# A helical minibinder against an Enterobacter ead/Ea22-like protein

## The starting design

The target was an ead/Ea22-like family protein from the Enterobacter cloacae complex. All structures here were modelled, and every verdict on binding is a prediction drawn from those models, not a measurement.

Target sequence: MSNIDKHALREAAEKALPAMQRLLMMPNDELFDEVLLNVDGDVDAANAFNLLAGPENVLALLDELEAAEKRIAEHDRKCDEQYLLGMRAGWNFGTLEDADGFDAAYASRSKLIEAERAATAGKGEAS

Starting binder: SSEELLKIVRTLLEATQANTALMQRFIDSGKAKSPESRKYLEEQKKATDRLSAYLEKLEKKLQ

Predicted starting complex, target first:
Amino acid sequence: MSNIDKHALREAAEKALPAMQRLLMMPNDELFDEVLLNVDGDVDAANAFNLLAGPENVLALLDELEAAEKRIAEHDRKCDEQYLLGMRAGWNFGTLEDADGFDAAYASRSKLIEAERAATAGKGEAS
Amino acid sequence: SSEELLKIVRTLLEATQANTALMQRFIDSGKAKSPESRKYLEEQKKATDRLSAYLEKLEKKLQ
Repeated sequence: MSNIDKHALREAAEKALPAMQRLLMMPNDELFDEVLLNVDGDVDAANAFNLLAGPENVLALLDELEAAEKRIAEHDRKCDEQYLLGMRAGWNFGTLEDADGFDAAYASRSKLIEAERAATAGKGEAS
Repeated sequence: SSEELLKIVRTLLEATQANTALMQRFIDSGKAKSPESRKYLEEQKKATDRLSAYLEKLEKKLQ
């Protein structure tokens, strides 16, 4: 989540929720008295949450989460496809008794996997 | 993790629901009469509905 810091949003929501619940428990006479509302900073906490979590930001977060889920599902389908292809290749090498072909294919795939892991680890440190 | 995301989404949903209730109460009492306030409330309810649907989906995944 690049534009919305999930940790900051969680912290703001955690602070604002009890403050807003206390405001909701107030009778109208007290709730609409602006001088008394901000005892303990409840209105400030609610306003800070509203700045971060307005409808536009909530919808953008949900769009990002749904897009991320689609990318994960597509990756999982690709992994399943590669697994089945590997099963077929292994069966073909076995029935042909081609141990050298199997070893070469396995080593080639293992090298690609190691290269992808190294590239992904580098992305986790972007600052 | 999926459990950390669930906790974030649940807290956010509860906070947006509480905020929506406060806004509704201000509008119902006549303290916020502008068309902008009513439009914001409607947009907030729409976002809350999507957030609730997303939370329900996450809870299913963790069963």

The 63-residue binder laid two helices against a largely helical surface. Helix 1 ran from target Arg10 and Ala13, past Phe49 and Met20, to Leu24, Leu31 and Phe32. Helix 2 followed target Pro55, Val58, Leu59, Leu62 and Leu65, with binder Arg50, Lys57 and Lys61 forming salt bridges along the acidic stretch of target Asp63, Glu66 and Glu69. Each variant was made from the current lead, the best design up to that point, and compared with it.

## Around target Leu24 and Pro55

The first mutation was Arg25Leu, in binder helix 1. The arginine had hydrogen-bonded to the backbone of target Leu24 and Met26, and to Asn28. Predicted affinity was lower. The variant could not be placed on the target with confidence, so its contacts were unknown. A leucine side chain cannot donate hydrogen bonds, and the loss of that polar anchor was the likely cause.

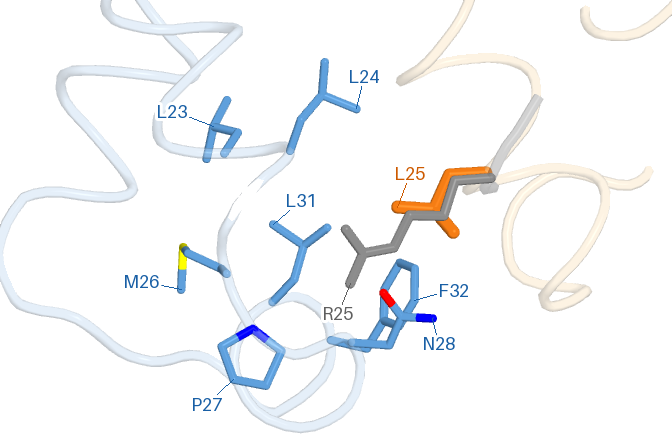
Arg25Leu near target Leu24, Met26 and Asn28, with the old side chain in gray, the new one in orange and target residues in blue. The close-ups each come from a single predicted structure, whose polar contacts are dashed; the text goes by what most predictions agree on, which may be fewer bonds.

Leu22Ala shortened a binder side chain that had nestled among target Met20, Leu23, Leu24 and Leu31. The modelled interface deteriorated, and again no reliable pose emerged. Alanine suits a helix, but its methyl group probably left much of this hydrophobic patch unfilled.

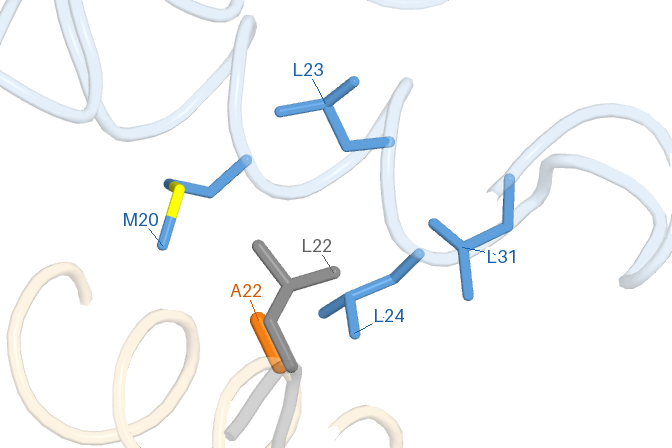
Leu22Ala among target Met20, Leu23, Leu24 and Leu31.

In helix 2, Gln44Tyr replaced a glutamine that only grazed target Ala53, Gly54 and Pro55. The mutation was predicted to be neutral. The tyrosine lay against Gly54 and Pro55 and hydrogen-bonded to the backbone of Ala53, but these contacts brought no net benefit, perhaps because they were peripheral. It was not kept.

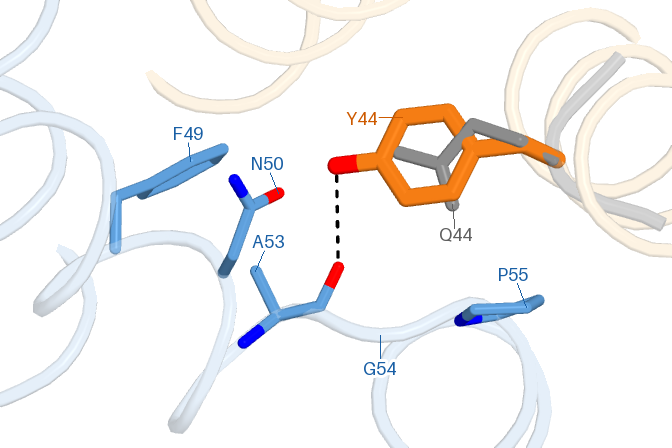
Gln44Tyr beside target Ala53, Gly54 and Pro55.

One turn earlier, Tyr40Lys removed a binder ring that had rested on target Pro55. This variant ranked about level with the starting design, which remained the current lead. The lysine made no lasting contact with the target, suggesting that the ring had contributed little.

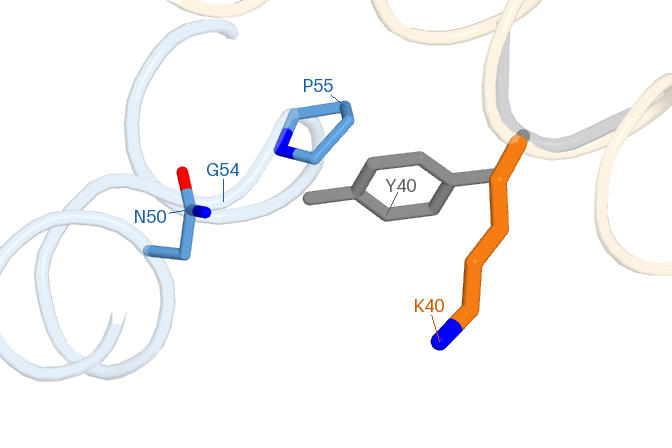
Tyr40Lys near target Asn50, Gly54 and Pro55.

Arg25Thr put a short polar residue in place of the arginine that bonded to target Leu24, Met26 and Asn28. It came out far behind in the prediction, with no trustworthy pose. Threonine can form hydrogen bonds, but it presumably could not reach these partners, and its branched side chain is less comfortable in a helix. Taken with the leucine result, this suggested that the site needed both length and hydrogen-bond donors.

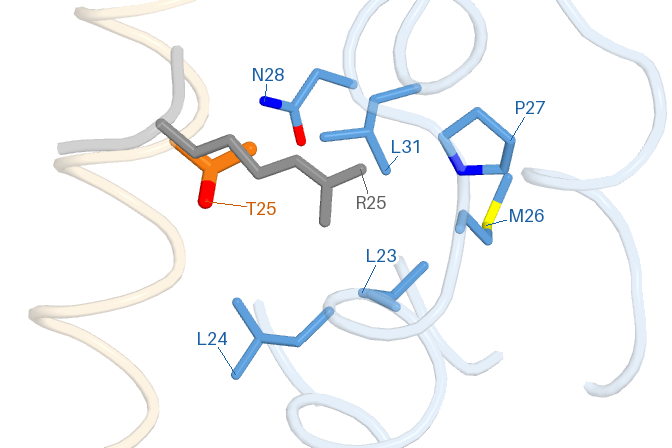
Arg25Thr near target Leu24, Met26 and Asn28.

## Around target Met20, Phe49 and Leu62

Asn19Ser altered the middle of helix 1, where the asparagine touched target Met20 and hydrogen-bonded to target Asn50. Predicted affinity was higher, and the variant became the current lead. Serine retained both interactions, so the contacts alone did not explain the gain. A smaller side chain may have made the same hydrogen bond with less crowding.

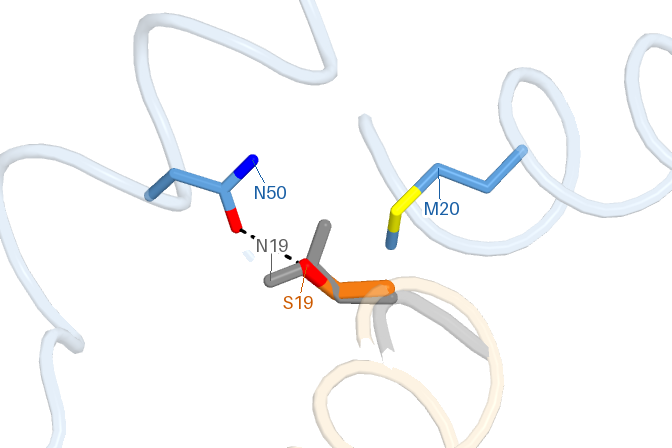
Asn19Ser with target Met20 and Asn50.

With Ser19 in place, Leu22Val changed the binder leucine seated among target Met20, Leu23, Leu24 and Leu31. The mutation was predicted to be strongly deleterious, and the model gave no dependable placement. Like alanine, valine probably fell short of the patch. It also branches next to the backbone, which may have strained the helix or its packing. Hydrophobic character alone was evidently insufficient.

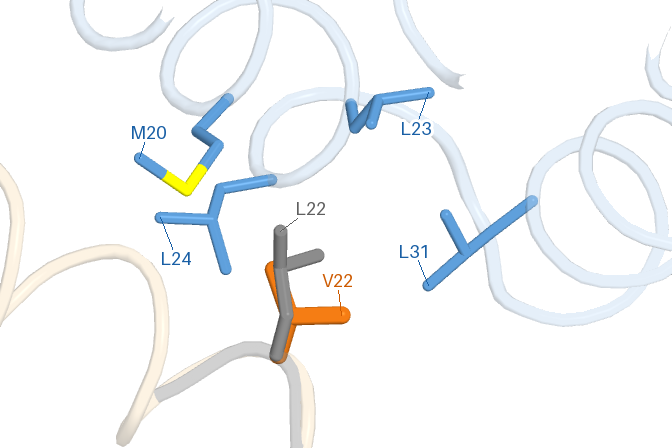
Leu22Val among target Met20, Leu23, Leu24 and Leu31.

Tyr54His fell on helix 2, where the tyrosine lay across target Leu62, Leu65 and Glu69 and hydrogen-bonded to that glutamate. The variant ranked lower. Histidine touched Leu62, Leu65 and Glu66 but no longer reached Glu69. Binder Arg50 also lost its salt bridges to target Asp63 and Glu66 and its contact with Leu59, while binder Val9 picked up target Leu61. The shorter ring seemed to have unsettled the neighbouring charge pairs as well as giving up its own hydrogen bond.

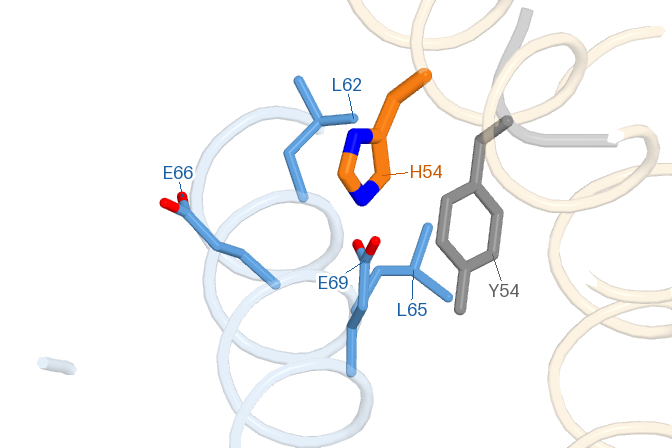
Tyr54His against target Leu62, Leu65, Glu66 and Glu69.

Thr16Tyr introduced a large ring into helix 1, where threonine had only brushed target Phe49. This lowered the predicted affinity. Yet the tyrosine packed against target Phe49, Ala53 and Val58 and hydrogen-bonded to the backbone of Ala53. The new contacts did not account for the result, though fitting so much bulk there may have carried a cost in strain.

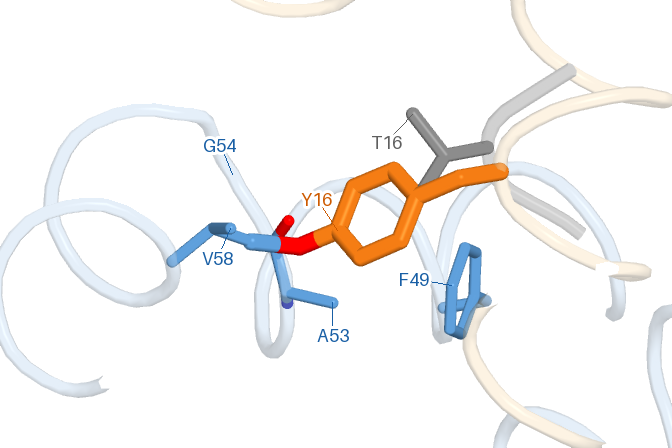
Thr16Tyr near target Phe49, Ala53 and Val58.

Leu51Gln made a polar residue of the helix 2 leucine that, in the current lead, met target Val58 and Leu62. The modelled interface deteriorated. Glutamine reached the same residues, but the binder shifted: its Tyr40, Glu43 and Ala47 left target Pro55, its Leu5 met target Lys6 and Glu64, and its Val9 met target Leu61. An amide was probably a poor match for this nonpolar surface, where it would shed water without finding a hydrogen-bond partner.

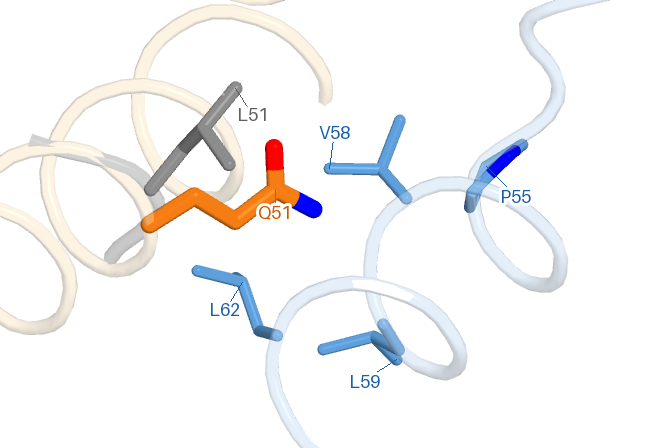
Leu51Gln near target Pro55, Val58, Leu59 and Leu62, with the old binder laid onto the new pose.

## Around target Arg10, Phe49 and Glu69

Lys7Arg exchanged one basic residue for another early in helix 1, where the lysine had made only glancing contact with target Arg10. Predicted affinity was essentially unchanged, and the mutation was not carried forward. The new arginine sat close to the like charge of Arg10. Since the position had already been positive, the electrostatics probably changed little.

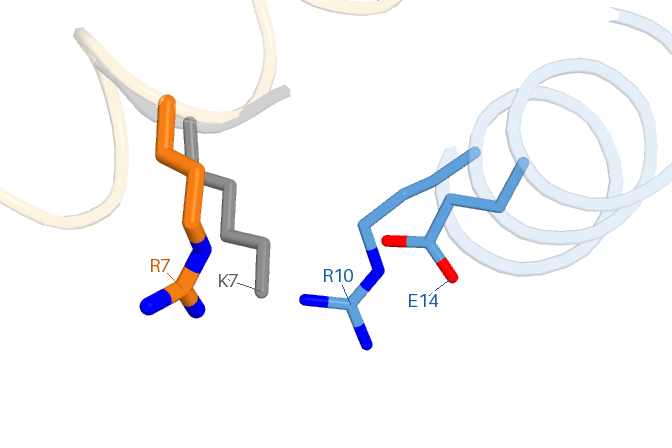
Lys7Arg near target Arg10 and Glu14.

Thr16Ser trimmed a methyl group from the binder threonine that skimmed target Phe49. It came out about even in the prediction, leaving the current lead in place. Serine touched Phe49 just as lightly. The position appeared to tolerate either small residue, in contrast to the bulky tyrosine.

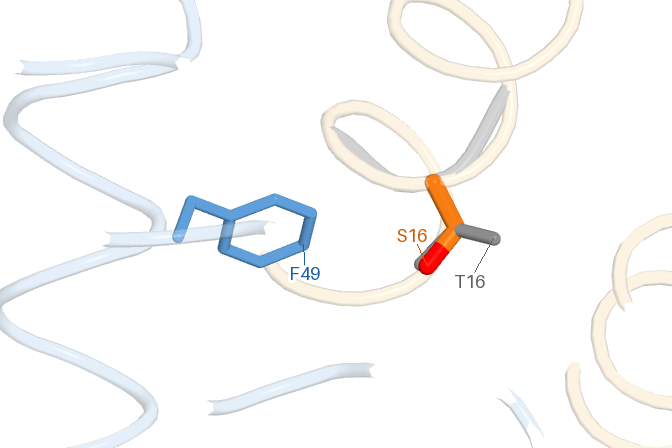
Thr16Ser beside target Phe49.

Tyr54Asn took away the binder ring that covered target Leu62 and Leu65 and bonded to Glu69. Predicted affinity was much lower. Asparagine still touched the leucines but lost Glu69. Further along helix 2, binder Glu43 and Ala47 came away from target Pro55, and Ala47 from Leu59 too, while binder Leu12 gained target Leu61. Histidine had cost less, which fitted the idea that this site valued both an aromatic face and the reach of the tyrosine hydroxyl.

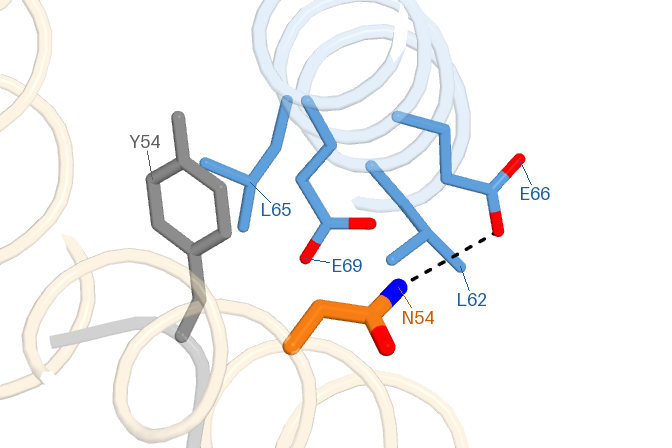
Tyr54Asn against target Leu62, Leu65, Glu66 and Glu69.

Ala15Trp placed the largest side chain in helix 1, where alanine had sat against target Ala13 and Phe49. The variant ranked far lower, and its position on the target was left uncertain. The helix probably approached the target so closely here that an indole ring could not fit without pushing the partners apart.

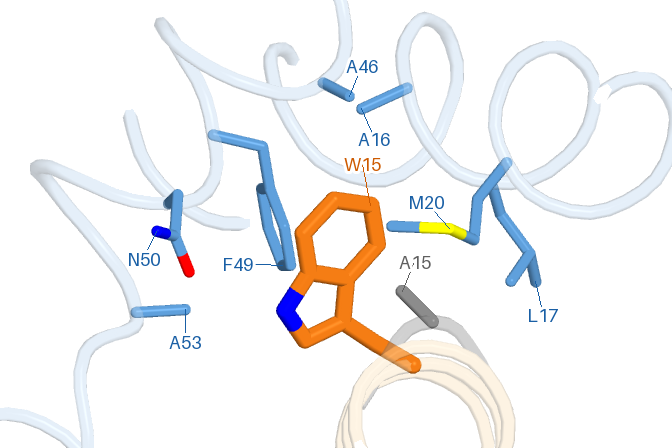
Ala15Trp near target Leu17, Met20, Phe49 and Asn50.

## Helix 1 between target Lys6 and Leu24

Thr11Ile changed a binder threonine in contact with target Ala13 and Glu14. The modelled interface improved, and this variant, still carrying Ser19, became the current lead. Isoleucine kept those contacts and extended to target Leu17. It branches like threonine but is longer and wholly nonpolar, so it likely covered more hydrophobic surface without disturbing the fit.

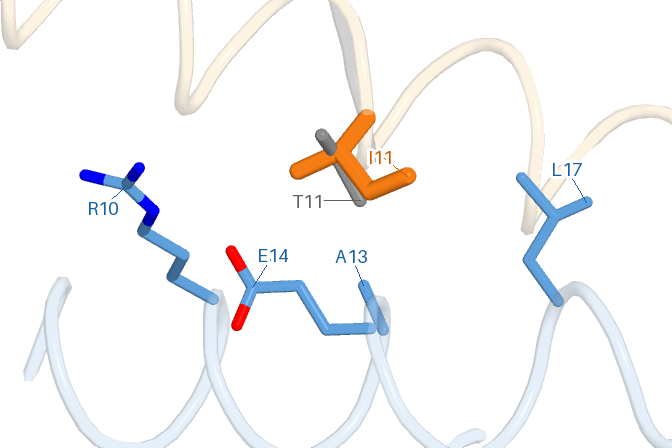
Thr11Ile with target Ala13, Glu14 and Leu17.

Ala21Val enlarged the binder alanine that lay against target Leu24. The prediction put it behind the current lead. Valine touched Leu24 and nothing new, so the contacts offered no clear explanation. Its weaker preference for helices, or crowding next to binder Leu22 and Arg25, may have been responsible.

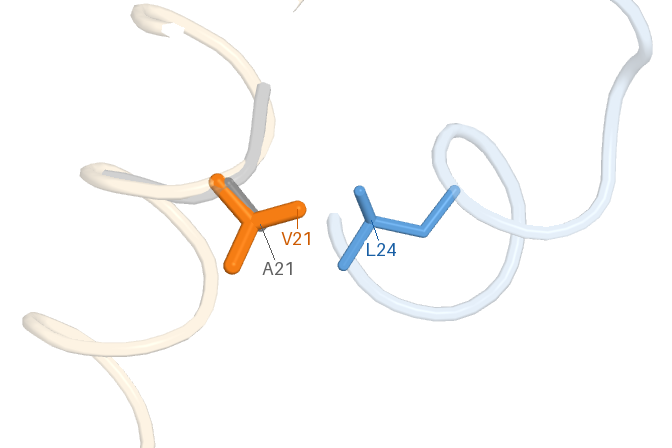
Ala21Val beside target Leu24.

Ile8Phe brought an aromatic ring to the start of helix 1, where isoleucine contacted target Lys6 and Arg10 in the current lead. It was predicted to be beneficial and was kept. Phenylalanine held those contacts and added target Leu9 and Leu61, while binder Glu4 gained a salt bridge to target Arg10. The ring probably filled hydrophobic space between target helices that isoleucine had not reached, and the new charge pair may have helped.

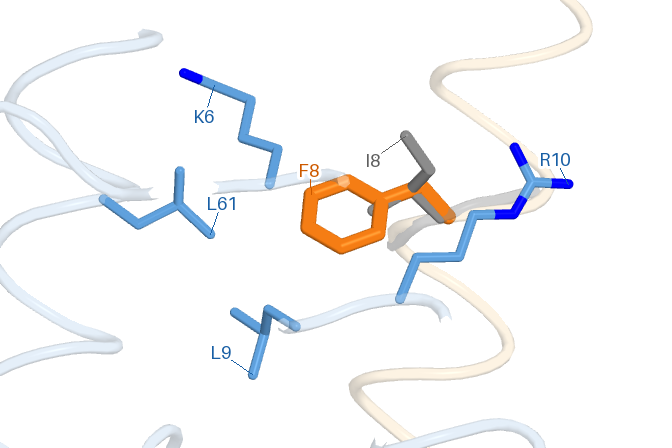
Ile8Phe among target Lys6, Leu9, Arg10 and Leu61.

## What the target wants from a binder

The best design overall was Ile8Phe/Thr11Ile/Asn19Ser. It ranked far higher than the starting design, and its interface was predicted with confidence.

Final binder: SSEELLKFVRILLEATQASTALMQRFIDSGKAKSPESRKYLEEQKKATDRLSAYLEKLEKKLQ

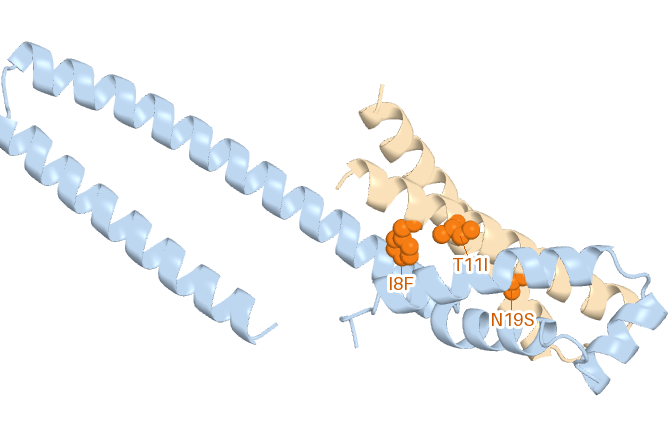
The final complex, with the target in pale blue, the binder in pale orange and the side chains that differ from the start as orange spheres.

Along binder helix 1, the predictions favored hydrophobic side chains sized to each site: an aromatic ring at position 8 for target Leu9 and Leu61, isoleucine at 11 for Ala13 and Leu17, and a full-length leucine at 22 for the patch around Met20 and Leu31. They favored small residues close by, with alanine at 15 and 21, threonine or serine at 16, and serine at 19 bonding to target Asn50. Position 25 did best with arginine, whose long reach delivered hydrogen bonds to the target backbone and Asn28. Binder Leu12 and Phe26 also made hydrophobic contacts but were never varied.

On helix 2, the predictions favored leucine at 51 against target Val58 and Leu62, and tyrosine at 54 spanning Leu62, Leu65 and Glu69. Binder Arg50, Lys57 and Lys61 complemented the target's acidic stretch, although none was tested directly. Positions 40 and 44, like position 7 in helix 1, were indifferent to the substitutions tried.

The changes to avoid, by these predictions, were shortening binder residues 22, 25 or 54, making 51 polar, and adding bulk at 15, 16 or 21. Extra contacts did not by themselves raise predicted affinity. The larger side chains that helped were those that extended existing packing onto nearby target leucines.